A binder for this site, on a bacterial response regulatory domain-containing protein, faced a mixed chemical problem. The surface combined strands and helices, offering backbone groups that need hydrogen-bond partners, nonpolar side chains that favor burial, and charges that are costly to remove from water.

Target sequence: MNDQNHFFTILIAEDDSDDKILVQSAFAELDLAYNLFSVQDGFELLNYLRKQGGFLDSTTAPRPDLILLDLNMPRMDGREALAEIKSDPALRSIPVVVISNSVVQEDILRTYDLGGAGFIIKPQTFEGMHEVVKVLNRYWFKVVQLAGGVRGKNGKGNGSAPIYSG

Starting binder, an 88-residue miniprotein: MKLEEILKNGWDALAYKKDEDKMIKAYKKEDGKISVIEISKNGKRELTAEEFEEYVKEKGYVVIFKAKGSPFYEEVEKEFEEFLKELQ

Predicted structure:
């Protein structure tokens, strides 16, 4: 088709294969044009973003338009991964939405302070995860698309800011 | 959770429960006061922060915090209201 569909690349960082399948299934049920990729911990996440550790091919590891990040991953703390992403000038422009079982207020507040774009309390059911994706599509993705999220950098990019081309 | 502290920190909040076909939005206004608004087929109604905190304890709520900087909330509200009409 002639580019009526906007293809967003979504990267999911989640160690639980059941939760990963739930998220993927929720996106598949929606008639939306997504490219979904997944990694299983914070080390894989950073390797993906930096094109290291087997992620050397941009066909298999394209730059994401959005990262869904689980804080509760066993080998690398998602909070540390978020901090590394937001401190790296090459990566910090990628919106990161945290999705976590944790309802600890400190995690919610810290995610904001580190530069997270959102925080979702993770549903434990297939139906709940479907509702998250529906609400994200209606509220989050359309809002980002309308705002021209790339221009949200306010032209203060450092010349290496990604250019979205349709 | 204490919604007022979360909103003062800079988040907007959204809560949705499938079986009730309604959305609750919460945000800090420019004057610093908290606004909590339930949006449903029957229109909008104002809630307190404490009512939000009680509602989201019920099973089935999706709760999302989103950093400020989004464009028009009015467009999102219109799309949600149209979605509710389609469910009926």
């Amino acid at each position: 088709m002639n580019d009526q569909n906007h293809f967003f690349t979504i990267l999911i960082a989640e160690d639980d294969s059941d939760d990963k399948i739930l998220v993927q299934s929720a996106f598949a049920e929606l008639d939306l044009a997504y490219n979904l990729f997944s990694v299983q911990d914070g080390f894989e996440l950073l390797n993906y973003l930096r094109k290291q550790g087997g992620f050397l091919d941009s066909t298999t590891a394209p730059r994401p338009d959005l990262i869904l990040l689980d804080l509760n991953m066993p080998r690398m703390d998602g909070r540390e991964a978020l901090a590394e992403i937001k401190s790296d000038p090459a990566l910090r422009s990628i919106p990161v939405v945290v999705i976590s079982n944790s309802v600890v207020q400190e995690d919610i507040l810290r995610t904001y302070d580190l530069g997270g774009a959102g925080f979702i309390i993770k549903p434990q059911t297939f139906e709940g995860m479907h509702e998250v994706v529906k609400v994200l599509n209606r509220y989050w993705f359309k809002v980002v698309q309308l705002a021209g999220g790339v221009r949200g950098k306010n032209g203060k990019g450092n010349g290496s800011a990604p250019i979205y081309s349709g | 959770m204490k919604l007022e502290e979360i909103l003062k920190n800079g988040w907007d909040a959204l809560a949705y429960k499938k079986d009730e076909d309604k959305m609750i939005k919460a945000y800090k206004k420019e004057d610093g006061k908290i606004s909590v608004i339930e949006i449903s087929k029957n229109g909008k109604r104002e809630l307190t922060a404490e009512e939000f905190e009680e509602y989201v304890k019920e099973k089935g709520y999706v709760v999302i915090f989103k950093a400020k900087g989004s464009p028009f909330y009015e467009e999102v509200e219109k799309e949600f209201e149209e979605f509710l009409k389609e469910l009926q």

All structures were predicted, and all outcomes were computed from them rather than measured. Mutations always belong to the binder, while three-letter names denote target residues unless marked otherwise.

## Variant 1

Lysine 66 to valine altered a strand residue resting on Trp140, and lysine 78 to glutamate a helix residue without steady contact. Predicted binding went up, making this the current lead. The pose shifted: the valine only grazed Ala117 and Gly118, while the glutamate formed salt bridges with Arg138 and Lys142. Charge complementarity probably contributed, although neither mutation was tested alone.

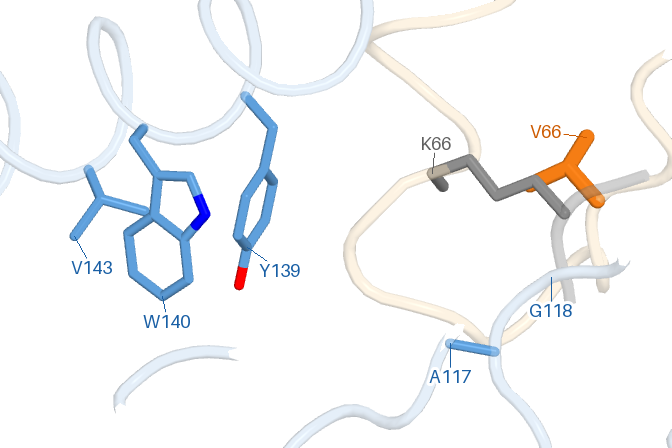
Lysine 66 to valine near Ala117, Gly118 and Trp140, with the old side chain gray, the new one orange and target residues blue. In every panel, a dashed line is a polar contact in that particular model; the discussion ignores those that don't recur across predictions.

## Variant 2

Glutamate 5 to tyrosine and tryptophan 11 to leucine replaced a hydrogen-bond partner of Gln105 and a strand residue spanning Ile108, Tyr112 and Phe119. Lysine 18 to arginine, at Glu131, and glutamate 82 to leucine, near Arg138, accompanied them. The modelled interaction lost strength against the current lead. Leucine 11 reached only Leu109 and Tyr112, suggesting that it could replace neither the indole's broad surface nor its hydrogen bond to the Ile108 backbone.

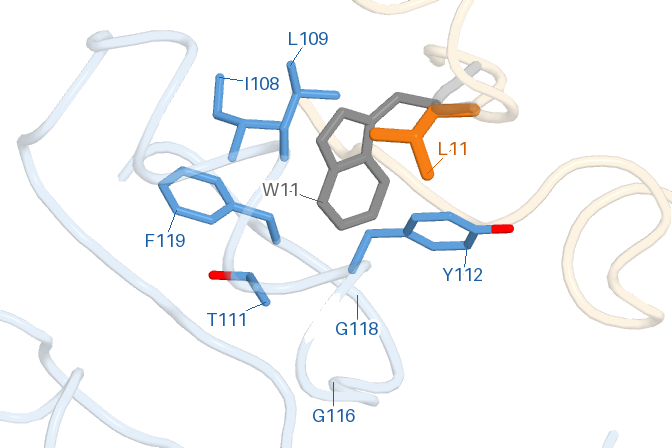
Tryptophan 11 to leucine among Ile108, Leu109, Tyr112 and Phe119.

## Variant 3

Glutamate 5 to leucine, at Gln105, was combined with valine 62 to aspartate, a strand position against Gly128, and leucine 84 to glutamate, outside the interface. Our calculations indicated that these mutations strongly disfavored complex formation, and no reliable pose emerged. A carboxylate near the nonpolar Val132 and acidic Glu131 may have been costly.

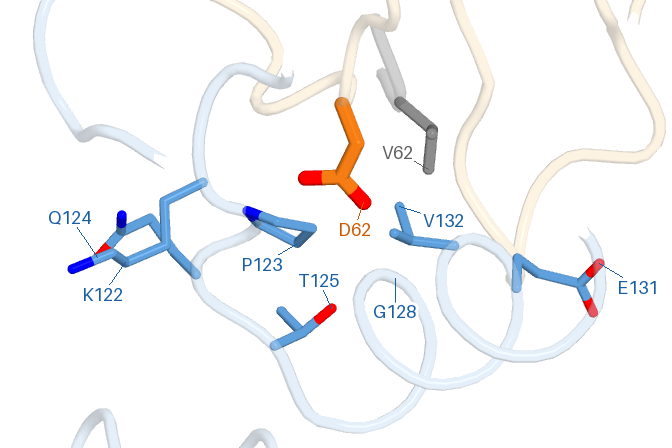
Valine 62 to aspartate near Gly128, Glu131 and Val132.

## Variant 4

Glutamate 5 to leucine recurred, with asparagine 9 to histidine, in the first helix where asparagine hydrogen-bonded to the Leu109 backbone, and the noncontacting isoleucine 39 to alanine. Predicted affinity climbed, and this became the current lead. The leucine lay against Leu109, while the histidine touched Leu109 and Tyr112 and hydrogen-bonded to Asp113. Both appeared to suit this partly nonpolar helix face.

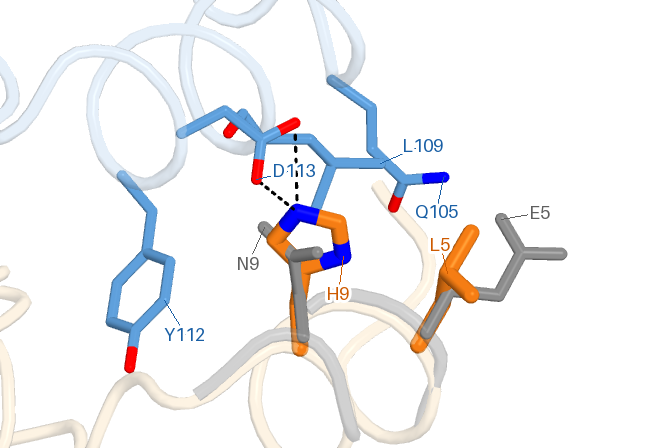
Asparagine 9 to histidine and glutamate 5 to leucine beside Gln105, Leu109, Tyr112 and Asp113.

## Variant 5

Tyrosine 16 to serine and isoleucine 64 to methionine changed strand residues touching Glu131 and the Ile120/Val135 patch, respectively. Glutamate 75 to tyrosine replaced a salt-bridge partner of Lys142, and valine 76 to phenylalanine a residue without steady contact. The modelled variant plausibly bound about as well as the current lead, which was retained. Tyrosine 75 met Lys142, Val143 and Leu146, perhaps offsetting sparser packing at 16 and 64.

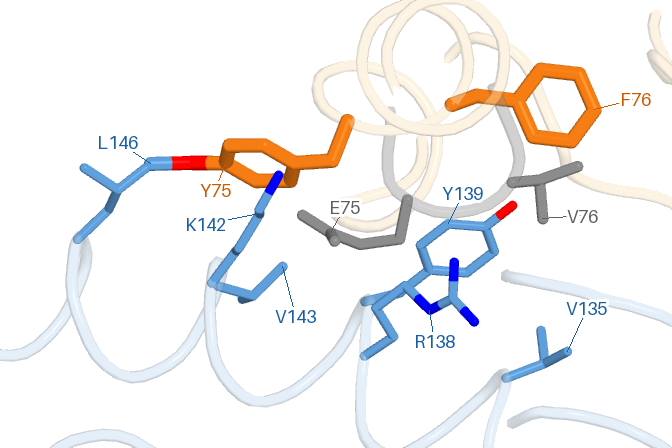
Glutamate 75 to tyrosine and valine 76 to phenylalanine near Tyr139, Lys142, Val143 and Leu146.

## Variant 6

Isoleucine 64 to arginine and phenylalanine 65 to methionine altered the strand paired with the target, where the old side chains covered Ile120 and Phe119. Glutamate 78 to asparagine replaced a partner of Lys142. Predicted binding fell sharply, with no dependable complex. Placing a charge on a nonpolar patch while losing a ring and a salt bridge could explain this.

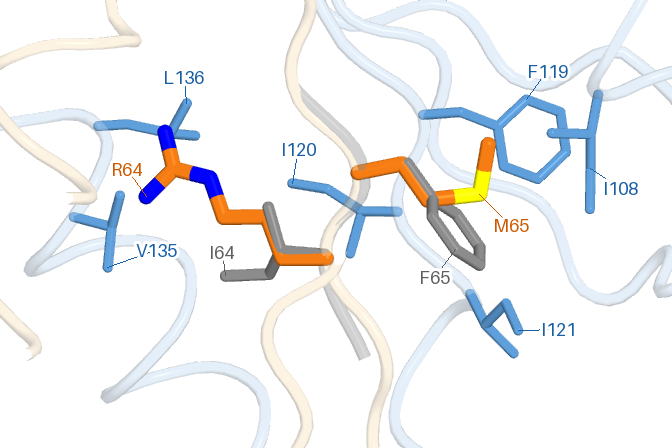
Phenylalanine 65 to methionine and isoleucine 64 to arginine, laid onto the earlier pose near Phe119, Ile120 and Val135.

## Variant 7

Tyrosine 16 to phenylalanine, at Glu131, and glutamate 75 to phenylalanine, at Tyr139 and Lys142, were joined by valine 63 to alanine, at Ile121, and the noncontacting tyrosine 27 to glutamate. The computed interaction gained strength, and the variant became the current lead. Both new rings reached Val135, with 75 also touching Tyr139, while alanine kept the backbone hydrogen bond to Ile121. Better burial of the target's helix probably outweighed the lost salt bridge.

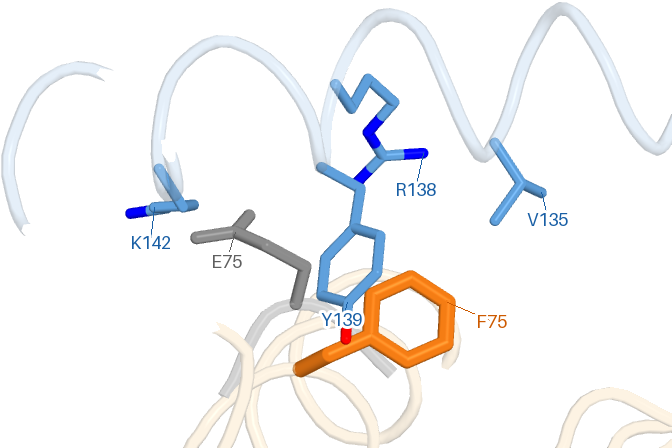
Glutamate 75 to phenylalanine beside Val135, Arg138, Tyr139 and Lys142.

## Variant 8

Phenylalanine 16 to isoleucine changed a contact with Glu131 and Val135, and proline 71 to leucine a loop residue lacking a steady partner. The calculations indicated that this pair greatly disfavored association, leaving the pose uncertain. Since an earlier variant tolerated serine at 16, losing the ring seemed an insufficient explanation; the proline may have shaped the loop.

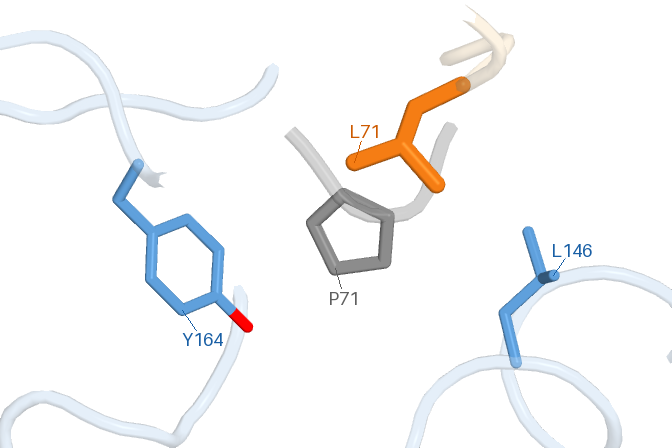
Proline 71 to leucine, laid onto the earlier pose near Leu146 and Tyr164.

## Variant 9

Phenylalanine 65 to tryptophan, at Phe119 and Ile121, and glutamate 79 to tyrosine, at Val135 and Arg138, came with two peripheral mutations, valine 56 to methionine and proline 71 to tryptophan. Predicted affinity dropped steeply. Tryptophan 71 took over Pro95 and Tyr139 from the binder's Phe72, and the salt bridge from 79 to Arg138 disappeared. The added bulk may have disrupted an existing fit, although the contacts did not explain so large a loss.

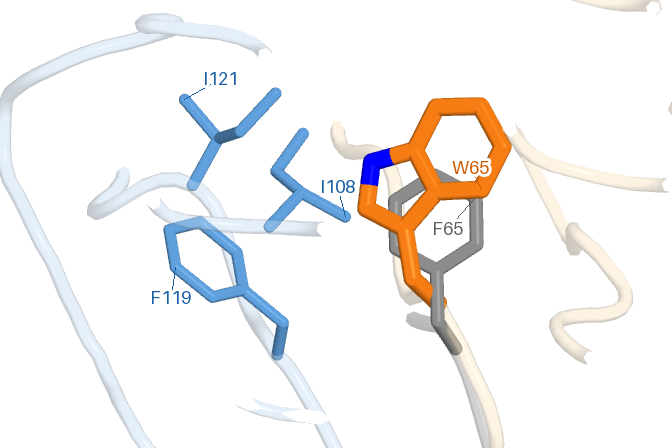
Phenylalanine 65 to tryptophan beside Ile108, Phe119 and Ile121.

## Variant 10

Serine 70 to glutamate, at Ala117, and phenylalanine 72 to methionine, against Leu66, Pro95, Ala117 and Tyr139, altered the loop. Glutamate 78 to arginine and glutamate 79 to methionine replaced partners of Lys142 and Arg138. The modelled variant plausibly bound less well than the current lead. Methionine 72 retained only Tyr139, and both original salt bridges vanished. A new one from the binder's Glu82 to Lys142 apparently did not compensate.

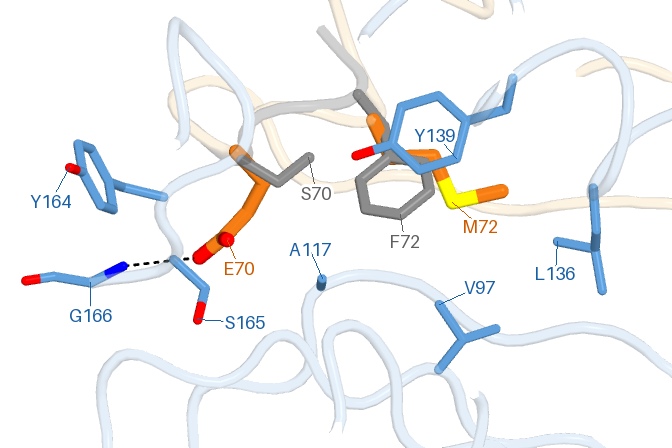
Phenylalanine 72 to methionine and serine 70 to glutamate near Val97, Ala117 and Tyr139.

## Variant 11

Valine 56 to isoleucine changed a helix residue grazing Ile121, while phenylalanine 72 to glutamine replaced the loop's ring between Pro95 and Tyr139. Binding was predicted to go down. Isoleucine remained marginal, but glutamine moved to Trp140 and Val143. Vacating the nonpolar pocket was the likelier cause.

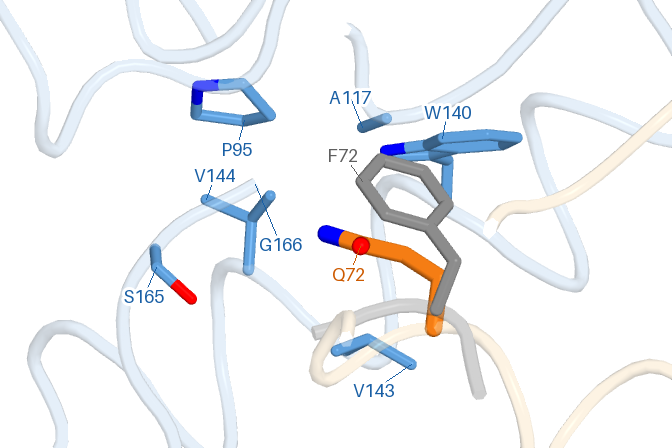
Phenylalanine 72 to glutamine near Pro95, Ala117, Trp140 and Val143.

## Variant 12

Phenylalanine 16 to glutamate, at Glu131 and Val135, was paired with serine 70 to alanine, at Ala117. The predicted interaction weakened relative to the current lead. The glutamate bridged to Arg138 but sat close to Glu131, and the binder's Phe75 left Val135 and Tyr139. Repulsion and disturbed packing may have outweighed the new ion pair.

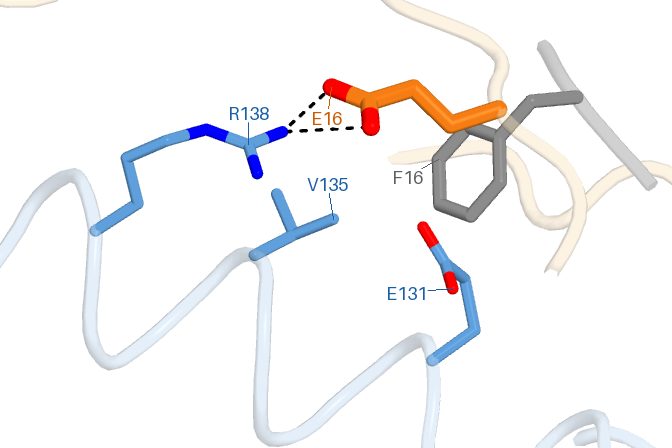
Phenylalanine 16 to glutamate among Glu131, Val135 and Arg138.

## Variant 13

Glycine 10 to alanine, near Tyr112, and alanine 67 to leucine, against Tyr112 and Ala117, enlarged small residues. Phenylalanine 72 to leucine and phenylalanine 75 to leucine replaced the rings flanking Tyr139. Our calculations indicated a heavy penalty to complex formation and gave no trustworthy pose. Crowding at the strand pairing and reduced aromatic packing were both possible causes.

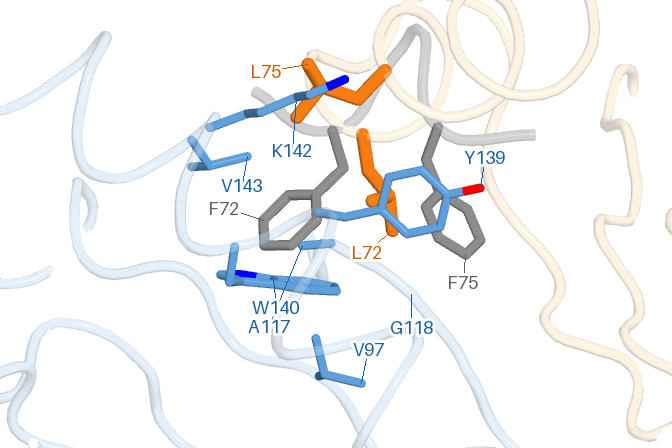
Phenylalanine 72 to leucine and phenylalanine 75 to leucine near Val97, Ala117 and Tyr139.

## Variant 14

Isoleucine 6 to lysine altered a helix contact with Gln105 and Ile108, and valine 62 to tryptophan a strand contact with Val132. Computed affinity declined markedly. Tryptophan additionally reached Pro123 and Glu131, but the binder's Lys2 and His9 lost their hydrogen bonds to Gln105 and Asp113. Charge beside Ile108, or bulk at 62, may have unsettled the first helix.

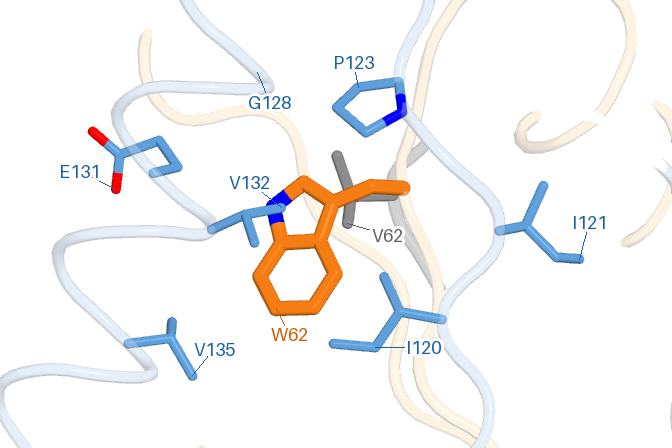
Valine 62 to tryptophan near Pro123, Glu131 and Val132.

## Variant 15

Glycine 10 to serine and valine 56 to alanine changed glancing contacts with Tyr112 and Ile121, while isoleucine 64 to valine shortened a residue on Ile120 and Val135. The modelled variant plausibly bound far worse, and its pose was unresolved. Position 64 may have needed more reach, or the loop may have depended on glycine's backbone freedom.

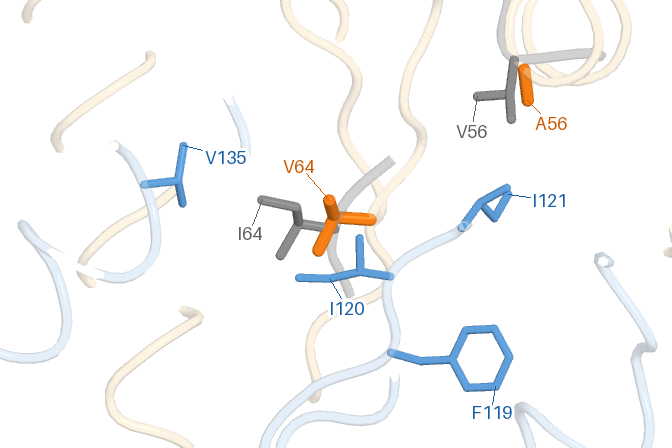
Isoleucine 64 to valine and valine 56 to alanine near Ile120, Ile121 and Val135.

## The resulting design

Variant 7, which also carried the mutations of variants 1 and 4, was the best overall. It was predicted to bind far better than the starting design, through a confidently modelled interface.

Final sequence: MKLELILKHGWDALAFKKDEDKMIKAEKKEDGKISVIEASKNGKRELTAEEFEEYVKEKGYVAIFVAKGSPFYEFVEEEFEEFLKELQ

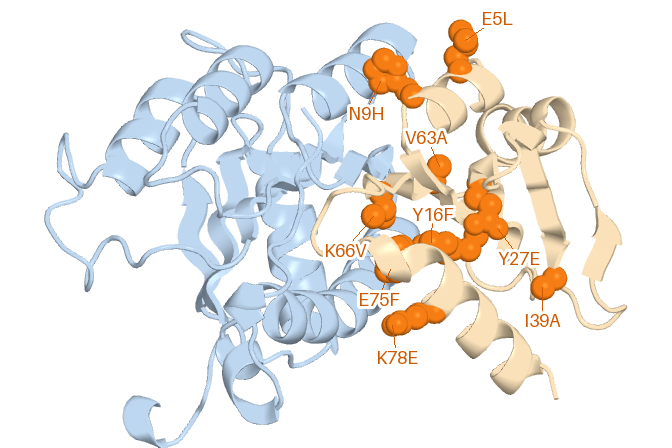
The final complex, with the target pale blue, the binder pale orange and side chains differing from the start as orange spheres.

The predictions favored a binder strand whose residues 63, 65 and 67 paired with the backbone of Ile121, Phe119 and Ala117, with valine at 62, a sizeable nonpolar residue at 64, phenylalanine at 65 and alanine at 67. On one flank, leucine 5, isoleucine 6, histidine 9 and tryptophan 11 complemented the surface around Ile108 and Tyr112. On the other, phenylalanines at 16, 72 and 75 covered Val135, Tyr139 and the Pro95 pocket, while glutamates at 78, 79 and 82 met Lys142 and Arg138.

Disfavored variants placed charge on nonpolar patches or acid beside Glu131, replaced the rings at 11 or 72, enlarged 62 or 67, or gave up glycine 10 or proline 71. Because mutations were always tested in groups, these individual preferences remained inferences.